The target was a tetratricopeptide repeat protein from Actinomycetes, or possibly one domain of it.

Target sequence: MTSEQLNRLLDQALLQGDHDALAGRLDALAREYESGEMSRAAVLVLAAEQWRLAGRPEIALERYQQAAEDGGDVVIDPRAGIADTLFELGRADEARRALAELWDEGGWTPDTALAVAETLVAYGDLPAAHEWATAGVRACQGPTATRDALLRLRYRIRVDLGMPEDQLDAMLDGAG

Starting binder sequence: MSREEKKRLYRRIFYEIYKSDELSDDEKLDLARAVAAAGNRDPEIKAVVRLGRNVLLQIFGVSIRKR

All structures and outcomes here were computed rather than measured, with each change in binding reflecting how a model rated the variant's predicted interface.

## Variant 1: R41E/A47V/L51P

In the starting design, the first reference, binder loop residue Arg41 lay near the like-charged target Arg156. On binder helix 3, Ala47 grazed target Leu53, and Leu51 rested against target Glu49 and Leu53. The triple mutation was disfavored by the calculation, and no reliable binding pose emerged. Proline lacks a backbone amide hydrogen and may have distorted the helix, though none of the mutations was tested alone.

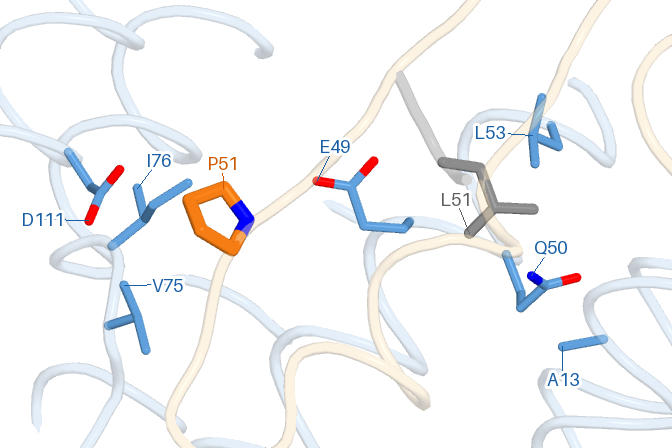
L51P near target Glu49 and Leu53, with the variant laid onto the earlier pose (old side chain gray, new one orange, target residues blue). In every panel, a dashed line is a polar contact in that particular model; the text goes by what most predictions agree on, which may be fewer bonds.

## Variant 2: K19E

Binder Lys19, on helix 1, only brushed target Asp11. The calculation was indifferent to reversing its charge. Glu19 had no lasting target contact, suggesting that little depended on this position.

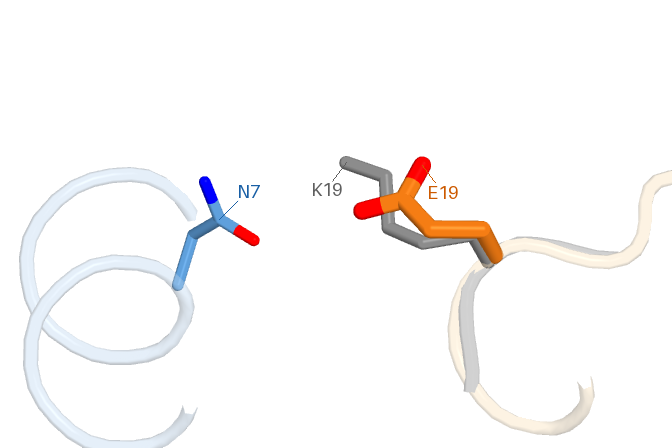
K19E and target Asn7, with the old binder laid onto the new pose.

## Variant 3: Y18N

Tyr18 of binder helix 1 hydrogen-bonded to target Asn7 and lay against Asn7, Asp11 and Leu14. Its replacement was neither favored nor disfavored. Asn18 scarcely reached target Asp11 and Leu14, so either the ring mattered little or gains elsewhere, including a salt bridge from binder Arg50 to target Glu118, offset its loss.

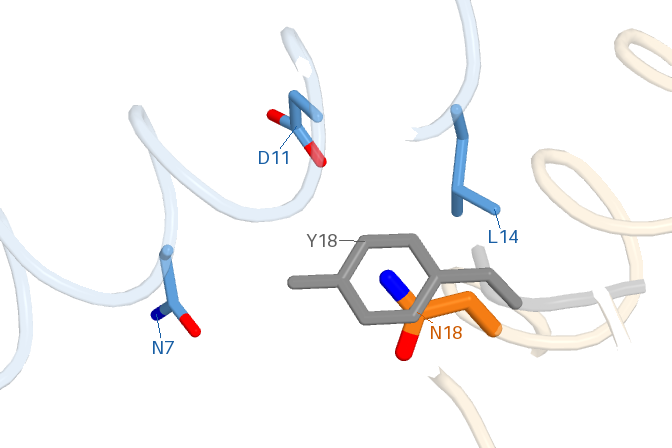
Y18N beside target Asn7, Asp11 and Leu14.

## Variant 4: K19T/K66E/R67N

Apart from Lys19's light touch on target Asp11, these binder residues had no persistent contacts, Lys66 and Arg67 being at the C-terminus. The calculation rated the variant level with the reference. None of the replacements engaged the target steadily, which probably explained why removing so much positive charge was tolerated.

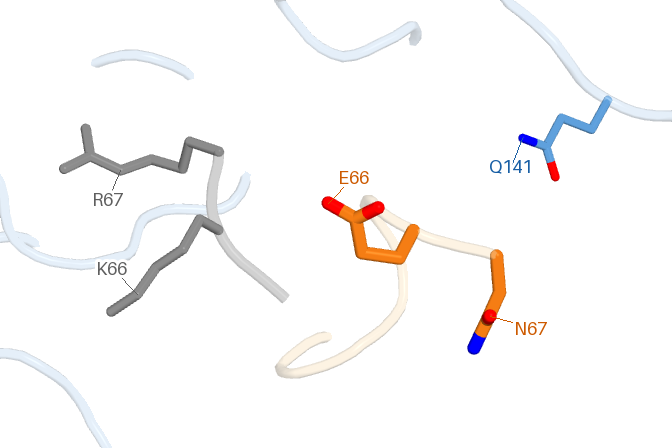
K66E/R67N and target Gln141, with the old binder laid onto the new pose.

## Variant 5: Y15S

Binder Tyr15, on helix 1, packed against target Asp11 and Leu15. Shrinking it left the prediction essentially unchanged. Ser15 only skimmed target Leu14, so the aromatic packing appeared dispensable.

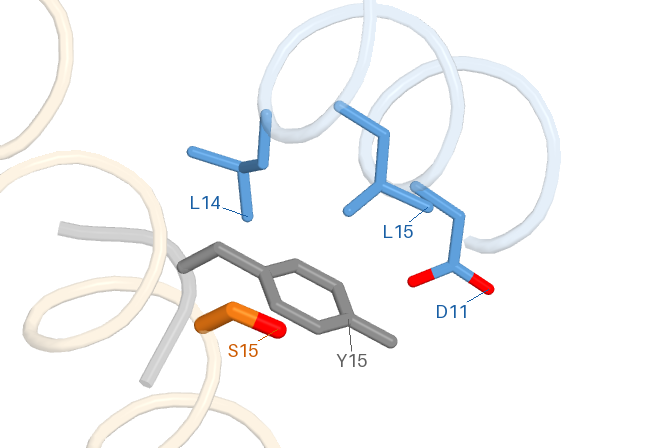
Y15S beside target Asp11, Leu14 and Leu15.

## Variant 6: Y15K

Here the binder ring lying on target Asp11 and Leu15 gave way to a flexible cation. The calculation showed no preference. Lys15 formed a salt bridge with target Asp11, but since serine did about as well without one, this position seemed simply permissive.

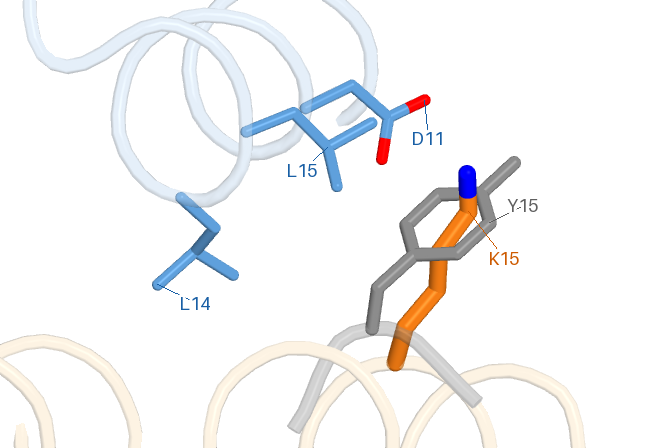
Y15K beside target Asp11, Leu14 and Leu15.

## Variant 7: L51E

Binder Leu51, which contacted target Glu49 and Leu53, became an acid. The result was neutral. Glu51 kept the packing on target Leu53 and hydrogen-bonded to target Gln50. Its methylene groups may have stood in for leucine while its carboxylate found a polar partner.

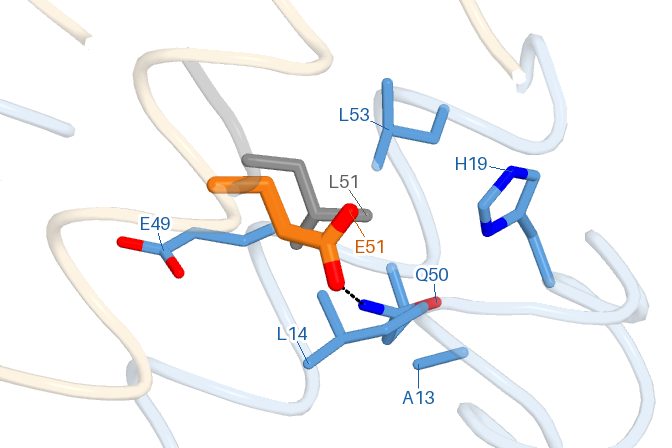
L51E among target Glu49, Gln50 and Leu53.

## Variant 8: D30N/N54H/L57N

Asp30 on binder helix 2 sat against target Ala145. On binder helix 3, Asn54 lightly touched target Glu49 and Ile76, while Leu57 packed on Ile76. The calculation disfavored this combination and could not place the binder with confidence. Losing leucine's hydrophobic contact or crowding position 54 were plausible causes, but the mutations could not be separated.

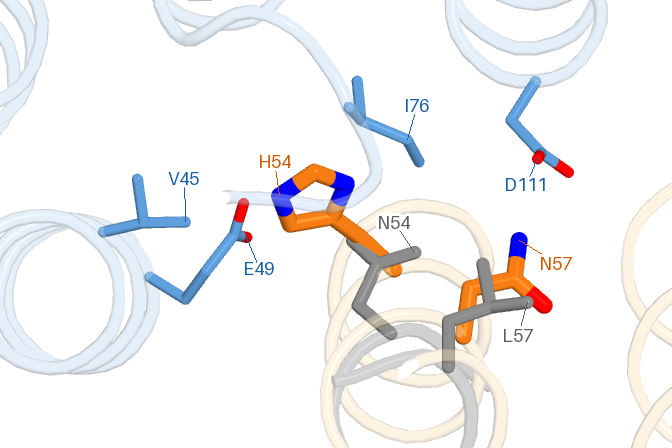
N54H/L57N near target Glu49, Ile76 and Asp111.

## Variant 9: R65K

Binder Arg65, late in helix 3, had no regular partner on the target. The conservative swap made no appreciable difference to the calculation. Lys65 just reached target Asp73 and Val74, apparently too lightly to matter.

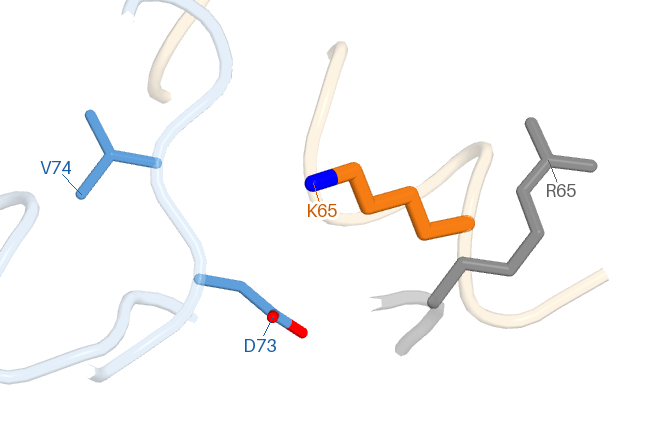
R65K near target Asp73 and Val74, with the old binder laid onto the new pose.

## Variant 10: R33Y/A47Q/R50K

Arg33 on binder helix 2 formed a salt bridge with target Asp111, hydrogen-bonded to Thr146 and packed on Ala145 and Thr146. On binder helix 3, Ala47 grazed target Leu53 and Arg50 paired with target Asp84. This variant was favored by the calculation and became the reference, carrying all three mutations forward.

Tyr33 hydrogen-bonded to target Asp111 and Thr146, and its packing extended to Leu114 and Ala149. Lys50 preserved the salt bridge, while Gln47 brushed target Arg52, Leu53 and Asp84. Binder Leu57 also gained contact with target Val75 and Asp111. Tyrosine plausibly suited this mixed surface by covering nonpolar side chains while keeping a polar tip, although its share of the gain was not isolated.

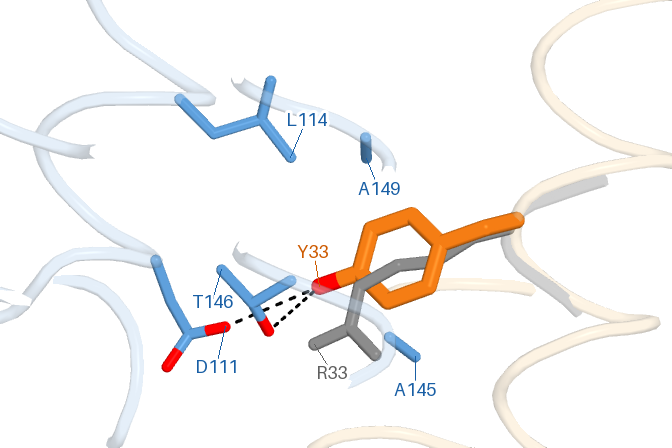
R33Y among target Asp111, Leu114, Ala145, Thr146 and Ala149.

## Variant 11: R11N/L29G/R41W

Arg11 on binder helix 1 lay along target Leu14, Leu15 and Gln16, hydrogen-bonding to His19 and the Gln16 backbone. Binder Leu29 on helix 2 grazed target Ala145, and binder Arg41 neighbored target Arg156. Together the mutations were disfavored by the calculation.

Asn11 kept only faint contact with target Leu14 and His19, Gly29 had no steady partner, and Trp41 packed on target Arg156. Binder Leu57 also lost its hold on target Val75, Ile76 and Asp111. These losses, or a helix loosened by glycine, could have been responsible.

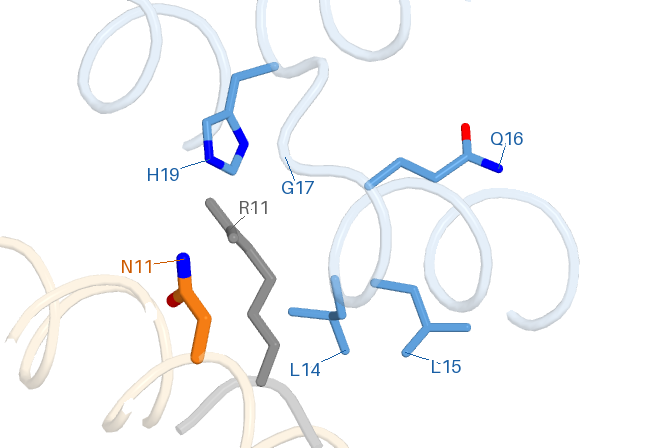
R11N near target Leu14, Leu15, Gln16 and His19.

## Variant 12: I64K

Binder Ile64, on helix 3, made no sustained target contact. With lysine there, the calculation came out about even. Lys64 barely reached target Thr146, and a salt bridge that the reference had between binder Lys19 and target Asp11 disappeared. Neither seemed to carry much weight.

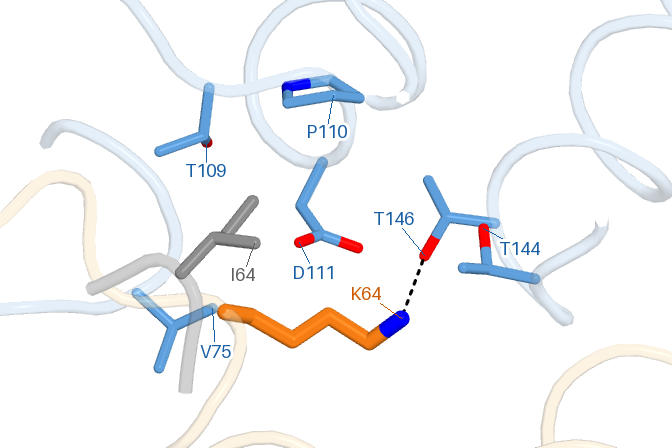
I64K near target Asp111 and Thr146.

## Variant 13: Y33D/A34L/I64R

Binder Tyr33 spanned the target patch of Asp111, Leu114, Ala145, Thr146 and Ala149, whereas binder Ala34 and Ile64 had no stable partners. The variant was neither favored nor disfavored.

Asp33 retained only glancing contact with target Ala145 and Thr146, and Leu34 stayed unengaged. Arg64, however, formed a salt bridge with target Asp111 and a hydrogen bond to Thr146. It may have compensated by taking over tyrosine's polar partners from another helix, so this result did not establish that the ring could be removed on its own.

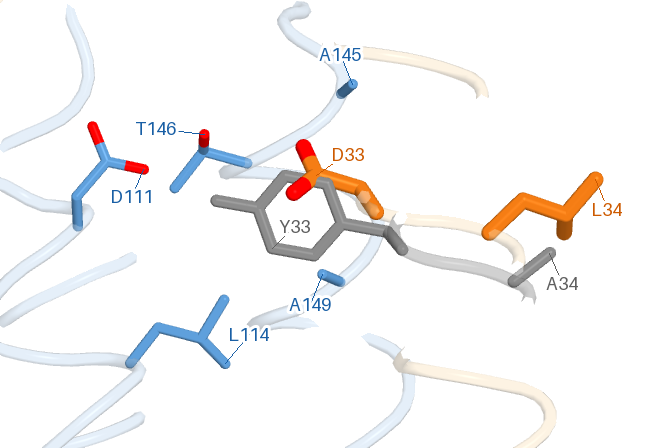
Y33D/A34L near target Asp111, Leu114 and Thr146.

## Variant 14: R41K

Binder Arg41 placed its positive charge close to target Arg156. The calculation did not distinguish lysine from arginine here. Lys41 had no consistent target contact, suggesting that the like-charge approach had cost little.

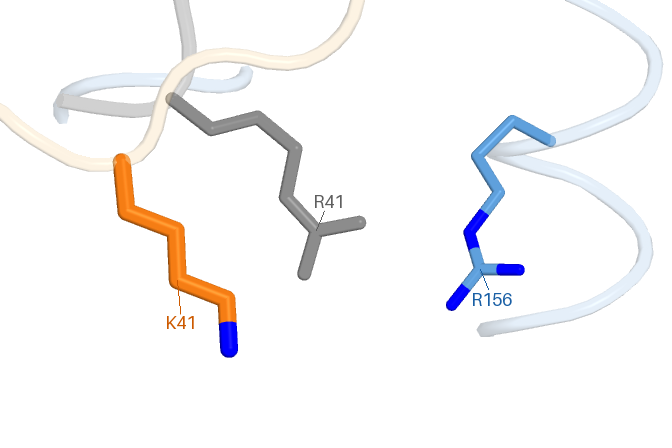
R41K near target Arg156.

## Variant 15: R12G

Arg12 on binder helix 1 made marginal contact with target Leu15. Removing its side chain was neutral in the calculation. Gly12 grazed target Leu14, and binder Arg11 lost its hydrogen bond to target His19. That bond was therefore probably not essential.

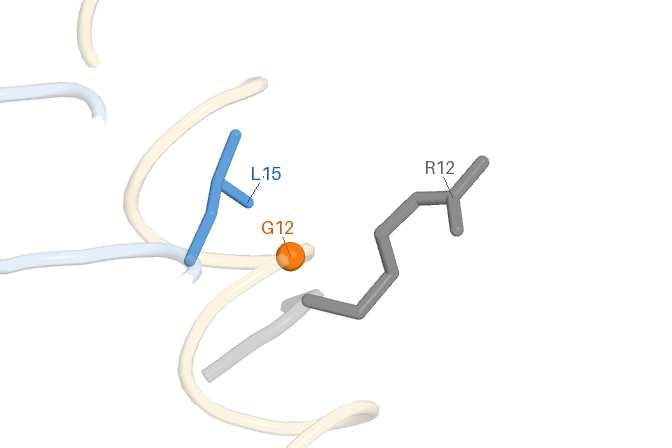
R12G near target Leu15.

## Variant 16: N54R

Binder Asn54 sat lightly against target Glu49 and Ile76. Arginine in its place was disfavored by the calculation. Arg54 gained a salt bridge with target Asp84 but approached the like-charged Arg52, and binder Tyr33 lost its hydrogen bond to target Asp111. A larger side chain here may have disturbed the binder's seating, an idea also consistent with the earlier variant containing His54.

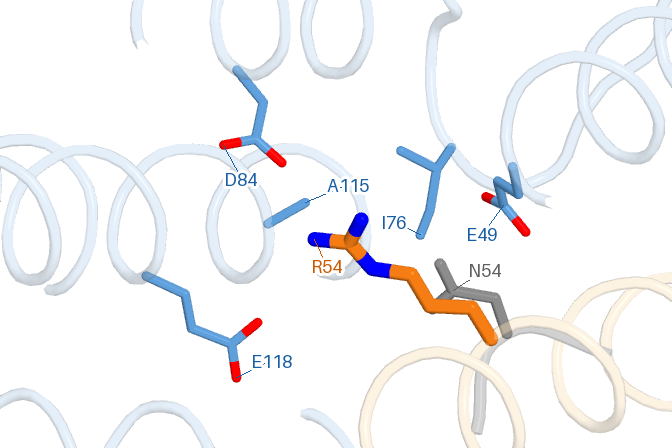
N54R among target Glu49, Ile76, Asp84 and Glu118.

## Variant 17: K46R

Lys46 on binder helix 3 only just touched target Ala122. The calculation strongly favored the mutation, and this variant became the reference.

Arg46 formed a salt bridge with target Asp84, hydrogen-bonded to Thr119 and packed on Ala122. Binder Asn40 gained a hydrogen bond to the backbone of target Glu118, and binder Asn54 settled against target Glu49. Arginine's longer reach and broad guanidinium group probably let it join partners that lysine had missed. Like Arg54, it came near target Arg52 while pairing with Asp84, so those charges alone could not explain the opposite outcomes. The position from which arginine reached the acid seemed to matter.

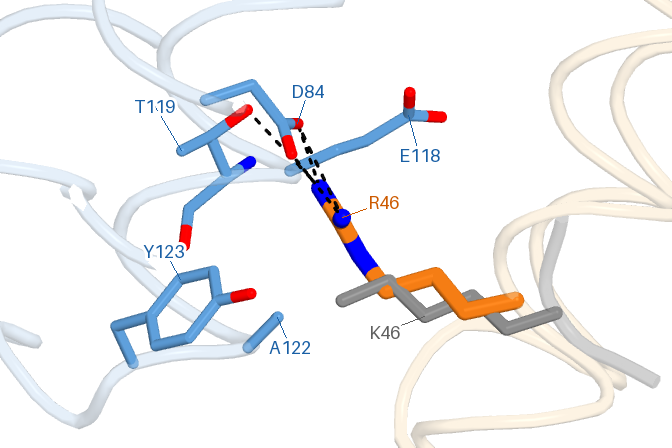
K46R among target Asp84, Thr119 and Ala122.

## Variant 18: Q47L

In the current reference, binder Gln47 hydrogen-bonded to target Arg52 and packed on Leu53. Leucine was favored by the calculation and was kept. Leu47 gave up the hydrogen bond and packed against both target residues. Covering Leu53 and the aliphatic stem of Arg52 was probably worth more than a polar interaction that competed with water.

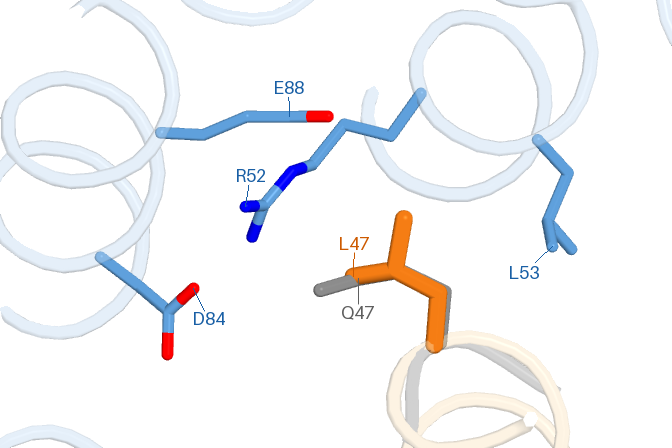
Q47L beside target Arg52 and Leu53.

## What the predictions favored

The best design was variant 18, which differed from the start by R33Y/K46R/A47L/R50K. The calculation favored it over the start by a wide margin and modelled its interface with confidence.

Final binder sequence: MSREEKKRLYRRIFYEIYKSDELSDDEKLDLAYAVAAAGNRDPEIRLVVKLGRNVLLQIFGVSIRKR

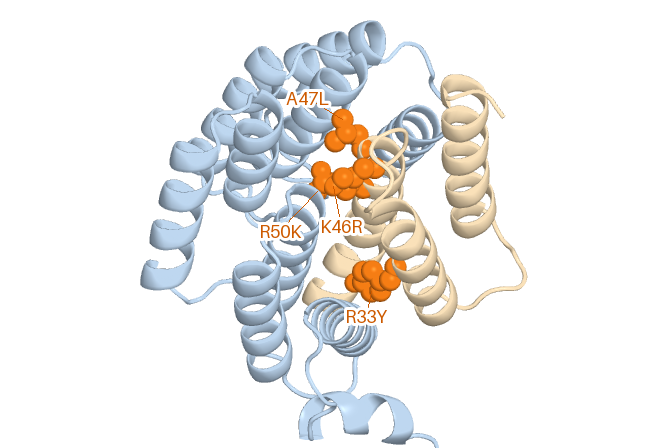
The final complex, with the target pale blue, the binder pale orange and the side chains that differ from the start as orange spheres.

The predictions pointed most clearly to binder helix 3. They favored arginine at position 46, reaching target Asp84 and Ala122, and leucine at 47, covering target Arg52 and Leu53. Binder Lys50 and Arg53 supplied further salt bridges to target Asp84 and Glu118, respectively. Hydrophobic binder residues lined the rest of this helix, with Leu57 on target Val75 and Ile76, and Val55, Leu56 and Ile59 on the Leu10/Leu14 patch, though their individual contributions were untested.

The target surface around Asp111 and Thr146 appeared to suit a hydrogen-bond donor, with binder Tyr33 also covering the nonpolar residues nearby. Binder positions 12, 15, 18 and 19 and the C-terminus tolerated changes without benefit.

The predictions argued against arginine at binder position 54, where the compact asparagine hydrogen-bonded to target Glu49 in the final model. Less certainly, because they were tested only in combinations, they cautioned against proline at binder position 51, glycine at 29, and short polar replacements for binder Arg11 or Leu57.